The target was a DUF4359 domain-containing protein from Rhodobacterales.

Target sequence: MRYILLLVAAALLYASNPTIRDFNFFLKSEVVERLQSQDDTVSLLATEIFATAALDATYRKNYLLFSMYTVDTAGLRLFAPDLPVKVSILGVAGNFILLDKIEL

Starting nanobody, numbered sequentially along the chain: QVQLVESGGGLVQAGGSLRLSCAASGRTFDIAVMGWFRQAPGKEREIVGAIDINLGVTYYADSVRGRVTISRDYAQNTVYLQMNSLKPEDTAVYYCAALELDPLGGGNIRVKYTYWGQGTQVTVSS

Computed backbone of the complex, before any changes:
């Protein structure tokens, strides 16, 4: 009985492991929150290009039950110079968590 | 401050090609993003595509993906929109836009200024 519960938990984590498509939506959401603009049309233009730039610089590693996303911020630092060199994000259970491992 | 002038519009047959230009003048050093919008009569203005001036990253709306290309010349003051396989539904006024950005710290960015061109008409017949 106990092993069946572990298998069910693993199946649920496997089924809820975020995809690169889910990460792209997360990136767009994050750009929108950090972008201050008076015009929704302008906001759309900037959001799409910055999210694309961030996604292009992202390395995803799939660990089956969860995934890790590493964003190289070299290009993004042209627009937001106080970003760390790399940003690590954990994808688990349908969520994304910014890892607090910015080596200072 | 920054002036944008679109050119290259006109009448073209379906299946044809057209190259639009957006020439930027003035204080263009701080322009980070340039893009193209279009607006058909009775419709909302929609994005066509954009280019990050420094990185050269491009974005294209799904409605035009595979049929358009955005490029910039060596001077970095002119952005081109190459449109191929044109359809009657591409008929619209095409506008160039340029964004001047201002970093705010903490990973936040402000659109400091937005510049718009006057627009150029593209008409695709039959």

Every structure and binding outcome here was computed, and none has experimental backing.

The first mutant was Y59S/L99V, and with it, predicted binding to the target went down. In the binder's CDR2, Y59 had rested against the target's E48, and serine kept that contact while forming hydrogen bonds to E48 and T52. In CDR3, L99 had covered the target's helical V42, L45 and A46, but the shorter valine no longer reached A46. The new hydrogen bonds may not have paid for the smaller side chains, and the starting design remained the incumbent.

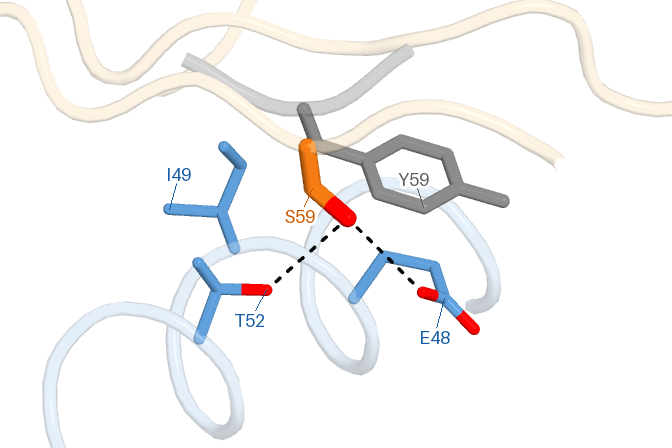
Y59S near the target's E48, I49 and T52, with the old side chain gray, the new one orange and target residues blue. In every panel, a dashed line is a polar contact in that particular model; the description keeps to bonds found in a majority of the models.

The V33I/L99V mutant was predicted to bind less tightly than the incumbent. In CDR1, isoleucine kept V33's contacts with the target's L45, I49 and F50 and added A46. Valine at binder position 99, however, now reached only V42. Enlarging one hydrophobic side chain apparently did not make up for shortening its neighbor on the same helix.

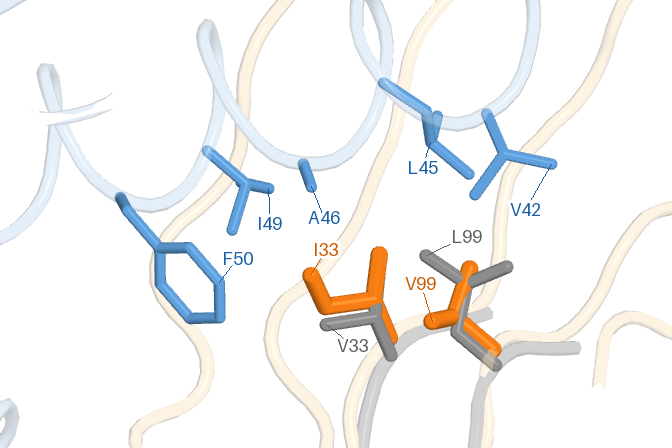
V33I/L99V beside the target's V42, L45, A46, I49 and F50.

Next, P103F/R110K kept predicted binding about steady. At binder position 103 in CDR3, phenylalanine traded proline's contact with the target's P81 for one with F79, while lysine lay against the target's Q36 as arginine had. The binder's D52 and L101 both lost touch with F79, so the new ring seems to have redistributed contact more than added it. The incumbent stayed.

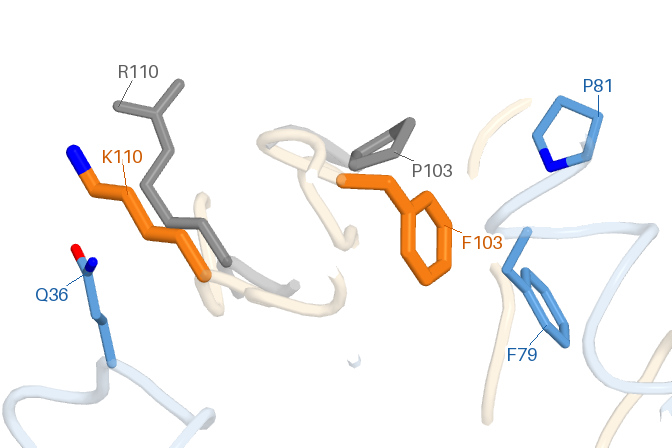
P103F/R110K with the target's Q36, F79 and P81.

The modelled interface after N108L/I109L was far less stable, and the binder could not be placed reliably. In CDR3, N108 had leaned on the target's R34. The binder's I109 had formed backbone hydrogen bonds with R34 and Q36 while nestling among the target's L35, F50, F79 and A80. Leucine is equally greasy but branches differently, so shape may matter in this pocket, although either replacement could have been responsible.

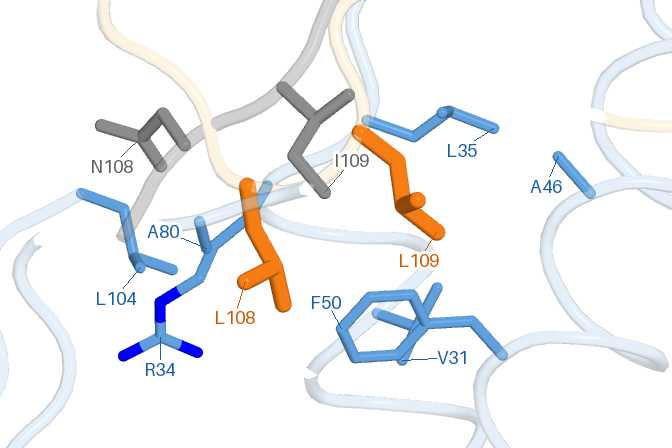
N108L/I109L with the target's R34, L35, F50 and A80.

Grafting N54K/V57F onto the incumbent improved its predicted grip, and this mutant took over. In CDR2, N54 had touched the target's L78, whereas lysine found no lasting partner. Phenylalanine at binder position 57 shifted contact along the target helix, from T52 and A53 to A53 and D56. Elsewhere, the binder's framework residues F37 and W116 reached the target's V42, and its G106 gained a backbone hydrogen bond to R34, though V33 and L99 lost some contact. The gain could not be assigned to either replacement alone.

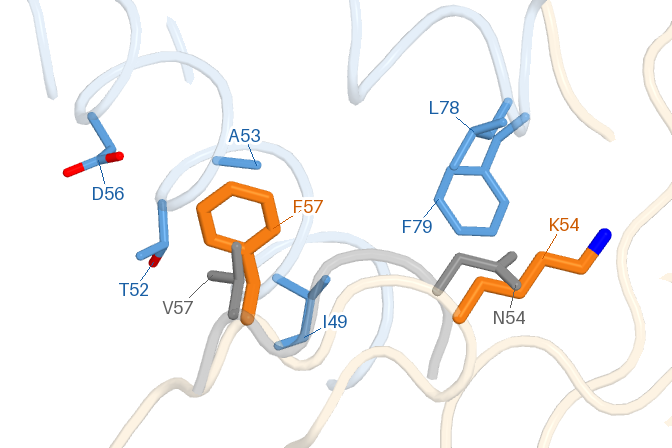
N54K/V57F near the target's T52, A53, D56 and L78.

When L101R/G106Q was made in this new incumbent, predicted binding fell sharply and no dependable complex emerged. The binder's L101 had sat against the target's F50 and F79, an aromatic patch ill suited to a charged arginine. G106, also in CDR3, had made backbone hydrogen bonds to the target's R34 and D82, and glutamine may have restricted the loop shape behind them.

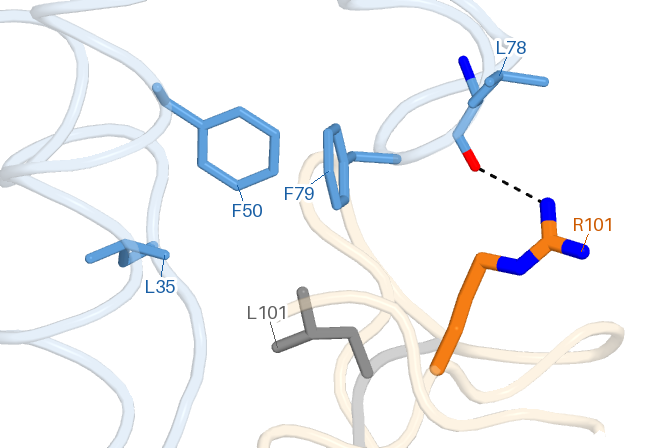
L101R with the target's L35, F50, L78 and F79.

The Y59I/I109M mutant was expected to bind far less tightly than the incumbent, and its position on the target was uncertain. It removed the binder's tyrosine beside the target's E48 and put a flexible methionine into the pocket formed by the target's L35, F50, F79 and A80. Both changes could have weakened the fit, but their shares could not be separated.

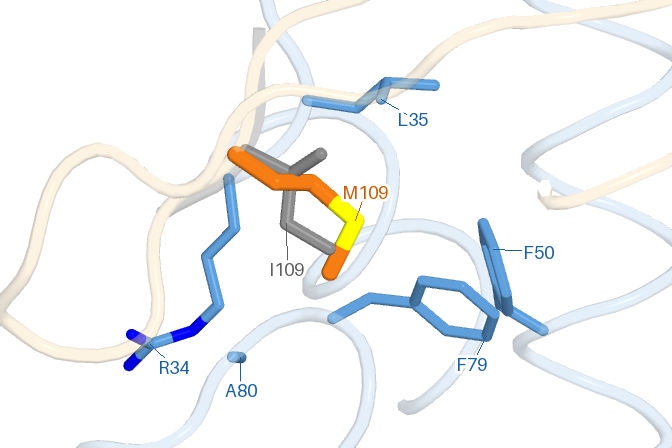
I109M with the target's R34, L35, F50, F79 and A80.

G35P/L101A lowered predicted binding greatly, again leaving no trustworthy placement. The binder's G35 had only grazed the target's L45, but proline there could distort the strand at the end of CDR1. Alanine at binder position 101 removed most of the side chain that had met the target's F50 and F79. Damage to the fold and loss of hydrophobic cover were both plausible.

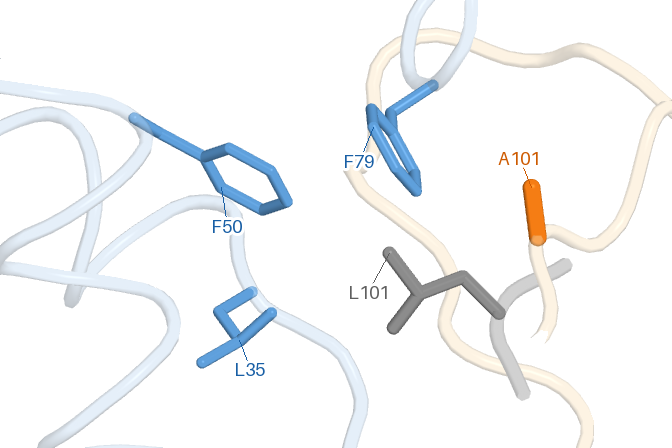
L101A beside the target's L35, F50 and F79.

After Y59Q/G107S, the predicted interface was less stable. The binder's Q59 kept contact with the target's E48, added I49 and hydrogen-bonded to T52. In CDR3, serine touched the target's L83 but lost the backbone hydrogen bond that G107 had made to D82. That loss may have mattered, as may the binder's V33, I47 and L99 slipping off L45, L44 and A46 respectively. As with serine at 59, a new bond to T52 came without an overall gain.

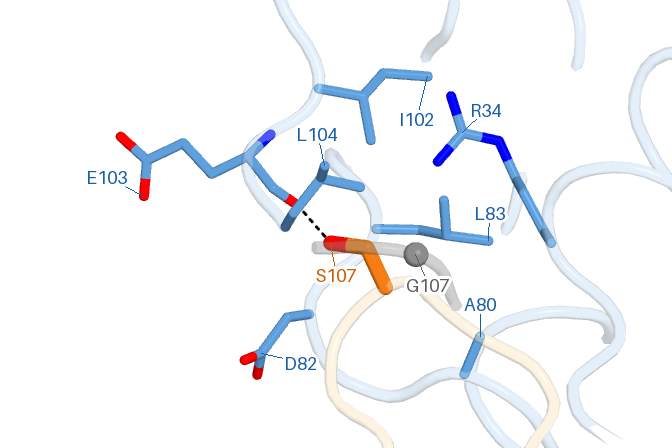
G107S near the target's R34, A80, D82 and L83.

Adding L99M/V111Q greatly loosened the incumbent's modelled grip, to the point that no convincing complex was found. The binder's L99 had been touching the target's V42 and A46. Its V111 had tucked against the target's L35 and S37 while pairing backbone to backbone with Q36. Valine favors such extended backbones, so a longer, polar glutamine may have upset the pairing, though methionine could also have contributed.

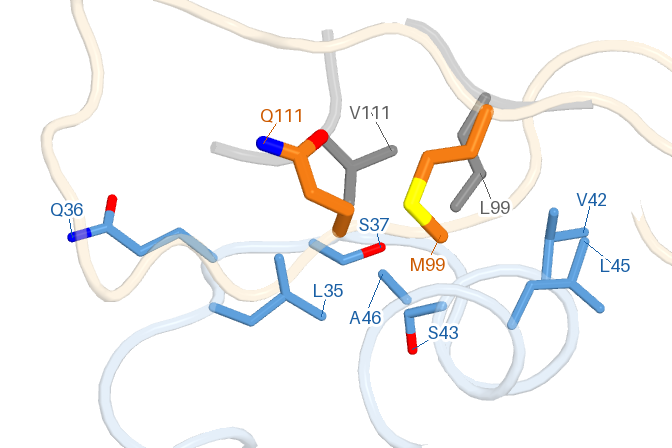
L99M/V111Q laid onto the earlier design's pose, with the target's L35, Q36, S37, V42 and A46.

With A32L/I109M, predicted binding went down. Leucine in CDR1 met the target's F79, as alanine already had. The binder's M109 preserved the backbone bonds to R34 and Q36 and the contacts with L35, F50 and F79, but lost A80. Methionine could therefore be accommodated, which suggests that Y59I had contributed to the earlier collapse. Still, it appeared to fill the pocket less completely than isoleucine.

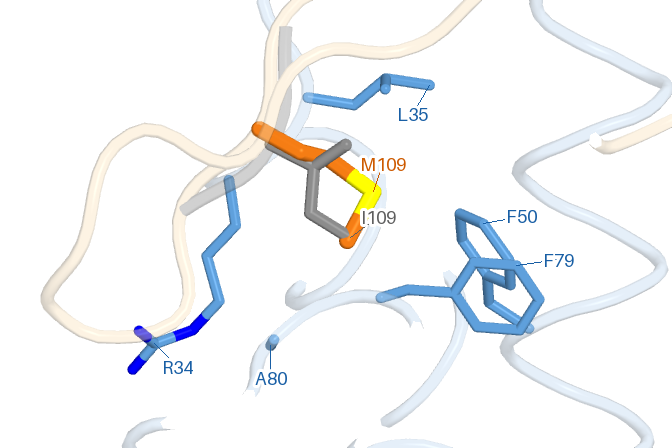
I109M among the target's R34, L35, F50, F79 and A80.

The L99V/G105V mutant also bound less tightly than the incumbent in the prediction. The binder's V99 touched the target's V42 and L45 instead of V42 and A46, and V105 merely brushed D82, as glycine had. Nearby, the binder's L104 left the target's Q36, and G106 lost its hydrogen bond to R34, hinting that the stiffer valine had reshaped the loop. L99V had repeatedly featured in weaker mutants, though never on its own.

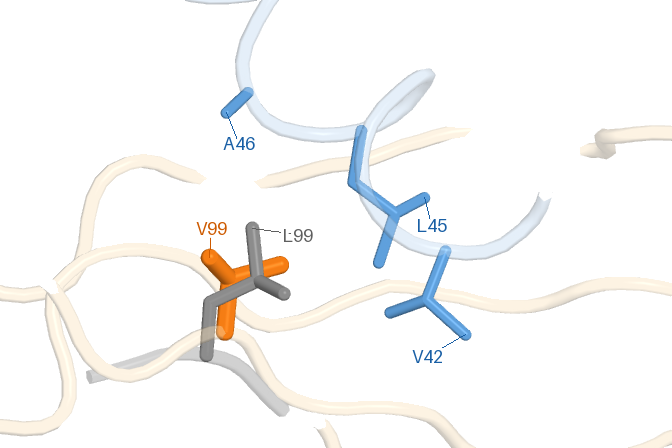
L99V against the target's V42, L45 and A46.

A50I/L55V, both in CDR2, lowered predicted binding steeply and left the binder without a credible placement. The binder's A50 had lain against the target's L45 and I49, where isoleucine may simply have been too bulky. Its L55 had extended to G75 and L78 on another target helix, a reach that valine might not manage.

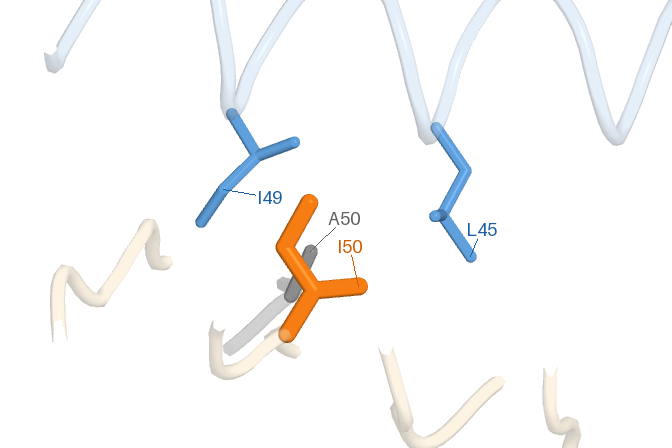
A50I beside the target's L45 and I49.

The modelled interface after D52L/N108Y was more stable, and this mutant became the incumbent. The binder's D52 had held a negative charge against the target's F79. Leucine there contacted I49, F50 and F79, a much more natural match for that oily surface. In CDR3, N108 had by now been only skimming the target's R34 and L104, and tyrosine settled against both, offering a broad ring to their long side chains. Either replacement, or both, could have supplied the gain.

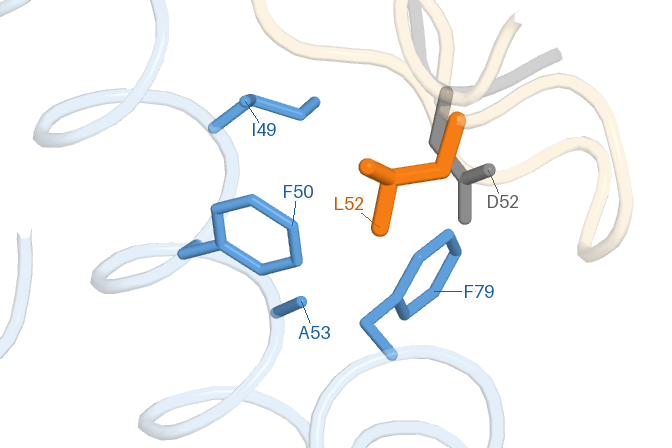
D52L among the target's I49, F50, A53 and F79.

Grafting on Y108R/V111W loosened the predicted grip considerably. Arginine at binder position 108 kept the target's L104 but lost R34, perhaps through repulsion between like charges. Tryptophan at 111 touched the target's L35 as well as S37 and V42, but the backbone pairing that valine had made with Q36 disappeared. The binder's I109 and R110 also lost A80 and Q36 respectively, as though the large ring had pried this stretch of CDR3 away.

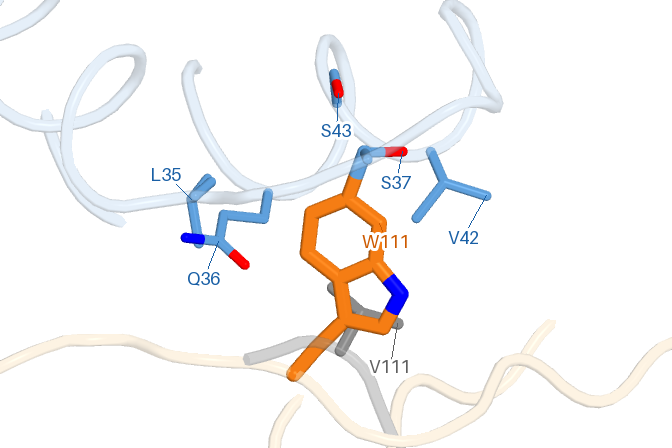
V111W with the target's L35, Q36, S37 and V42.

When G35T/F57Y was introduced, predicted binding declined. The binder's T35 made fuller contact with the target's L45 than glycine had, and Y57 hydrogen-bonded to the target's D56 while giving up T52. Meanwhile the binder's V33, A50 and L99 lost their contacts with F50, I49 and L45 respectively. The added threonine may have acted as a wedge, costing more hydrophobic contact than the new polar bonding repaid.

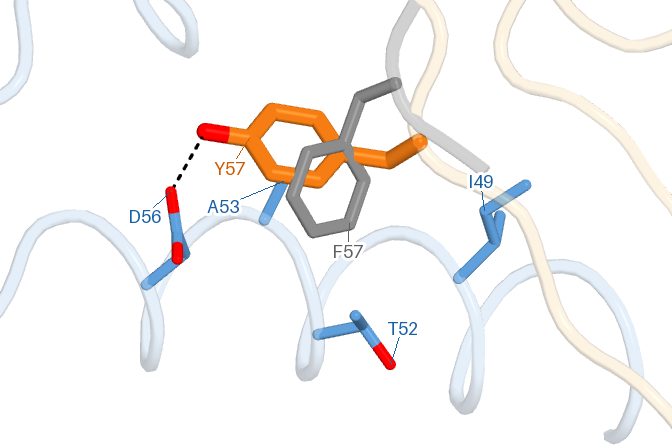
F57Y along the target's I49, T52, A53 and D56.

The F29S/F57V mutant was predicted to bind more tightly than the incumbent, and replaced it. Neither phenylalanine nor serine at position 29 in CDR1 made consistent contact with the target. Restoring valine at binder position 57 kept the target's T52 and A53 and dropped D56, while the binder's V33 exchanged F50 for L45. These contacts did not explain the gain, but the phenylalanine at 57 was evidently dispensable in this setting.

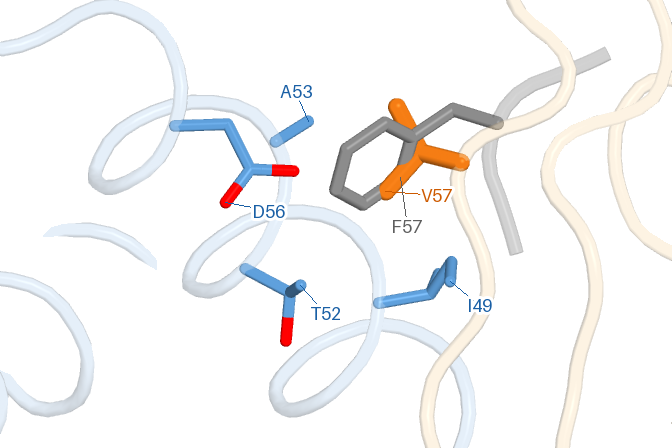
F57V along the target's I49, T52, A53 and D56.

L52Y/T58R lowered predicted binding. The binder's Y52 kept leucine's contacts with the target's I49, F50 and F79, added A53 and hydrogen-bonded to the backbone of G75. R58, like the threonine before it, hardly met the target. The binder's L101 and I109 gained contact with F79, but its L55 lost both L78 and F79, suggesting that the larger ring had crowded out its CDR2 neighbor.

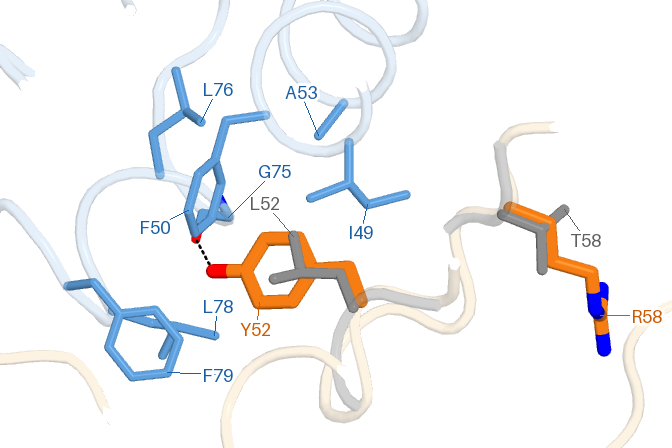
L52Y/T58R with the target's I49, F50, A53, G75, L78 and F79.

After A32W/R110T, the computed interface was less stable. Tryptophan in CDR1 reached the target's L78 as well as F79, and threonine in CDR3 added a hydrogen bond to the target's Q36. The binder's I109, however, lost A80, as it had in the A32L/I109M mutant. Extra bulk beside F79 may have disturbed that pocket, though neither mutant isolated position 32.

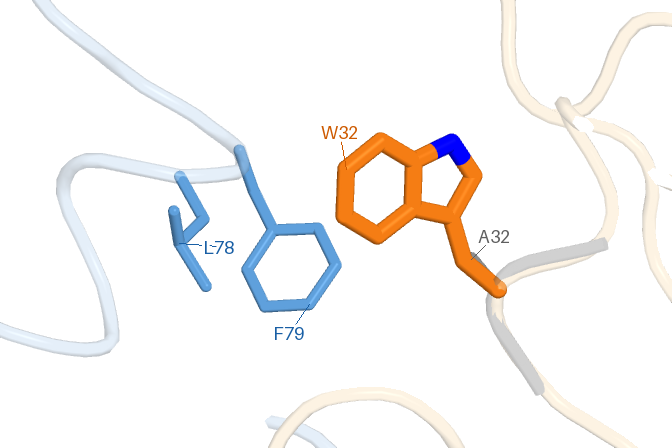
A32W beside the target's L78 and F79.

The best design overall was the incumbent left by F29S/F57V. It differed from the start by F29S/D52L/N54K/N108Y, with position 57 back at valine. It was predicted to bind far better than the starting nanobody, and its interface was modelled with confidence.

Final sequence: QVQLVESGGGLVQAGGSLRLSCAASGRTSDIAVMGWFRQAPGKEREIVGAILIKLGVTYYADSVRGRVTISRDYAQNTVYLQMNSLKPEDTAVYYCAALELDPLGGGYIRVKYTYWGQGTQVTVSS

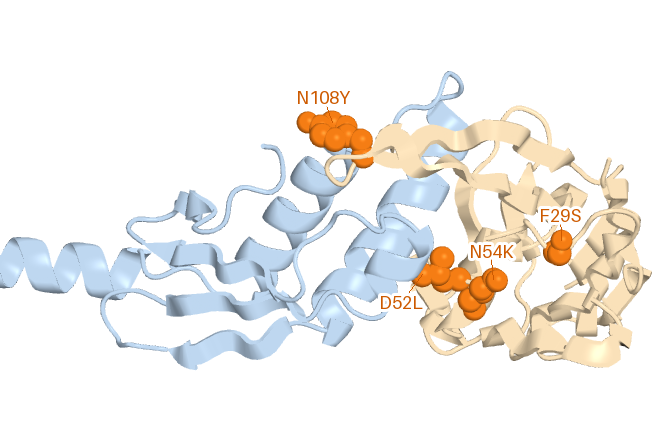
The whole final complex, with the target pale blue, the binder pale orange and the side chains that differ from the start as orange spheres.

The predictions favored a close hydrophobic fit to the target's helical face, running from T41 to A53, and to the neighboring L78 and F79. On the binder, that meant small residues at 32, 35 and 50, valine at 33 and 57, and leucine at 52, 55, 99 and 101, with Y59 beside the target's E48 and I49. Framework residues F37, I47 and W116 covered the target's T41, L44 and L45. Leucine in place of a charge at binder position 52 was the clearest chemical match introduced, although it arrived together with Y108.

The predictions also favored keeping CDR3 paired backbone to backbone with the target's R34 and Q36. That arrangement went with isoleucine at 109 in the pocket of L35, F50 and A80, valine at 111, tyrosine at 108 against R34, and glycines at 105 to 107 near D82. Because replacements came in pairs, the cautions are inferences: avoid charges facing the target's F50 and F79, shorter side chains at the binder's leucines, bulk at its small positions or at 111, and loss of the loop glycines. Extra side-chain hydrogen bonds repeatedly failed to improve predicted binding when existing hydrophobic or backbone contacts were lost alongside them.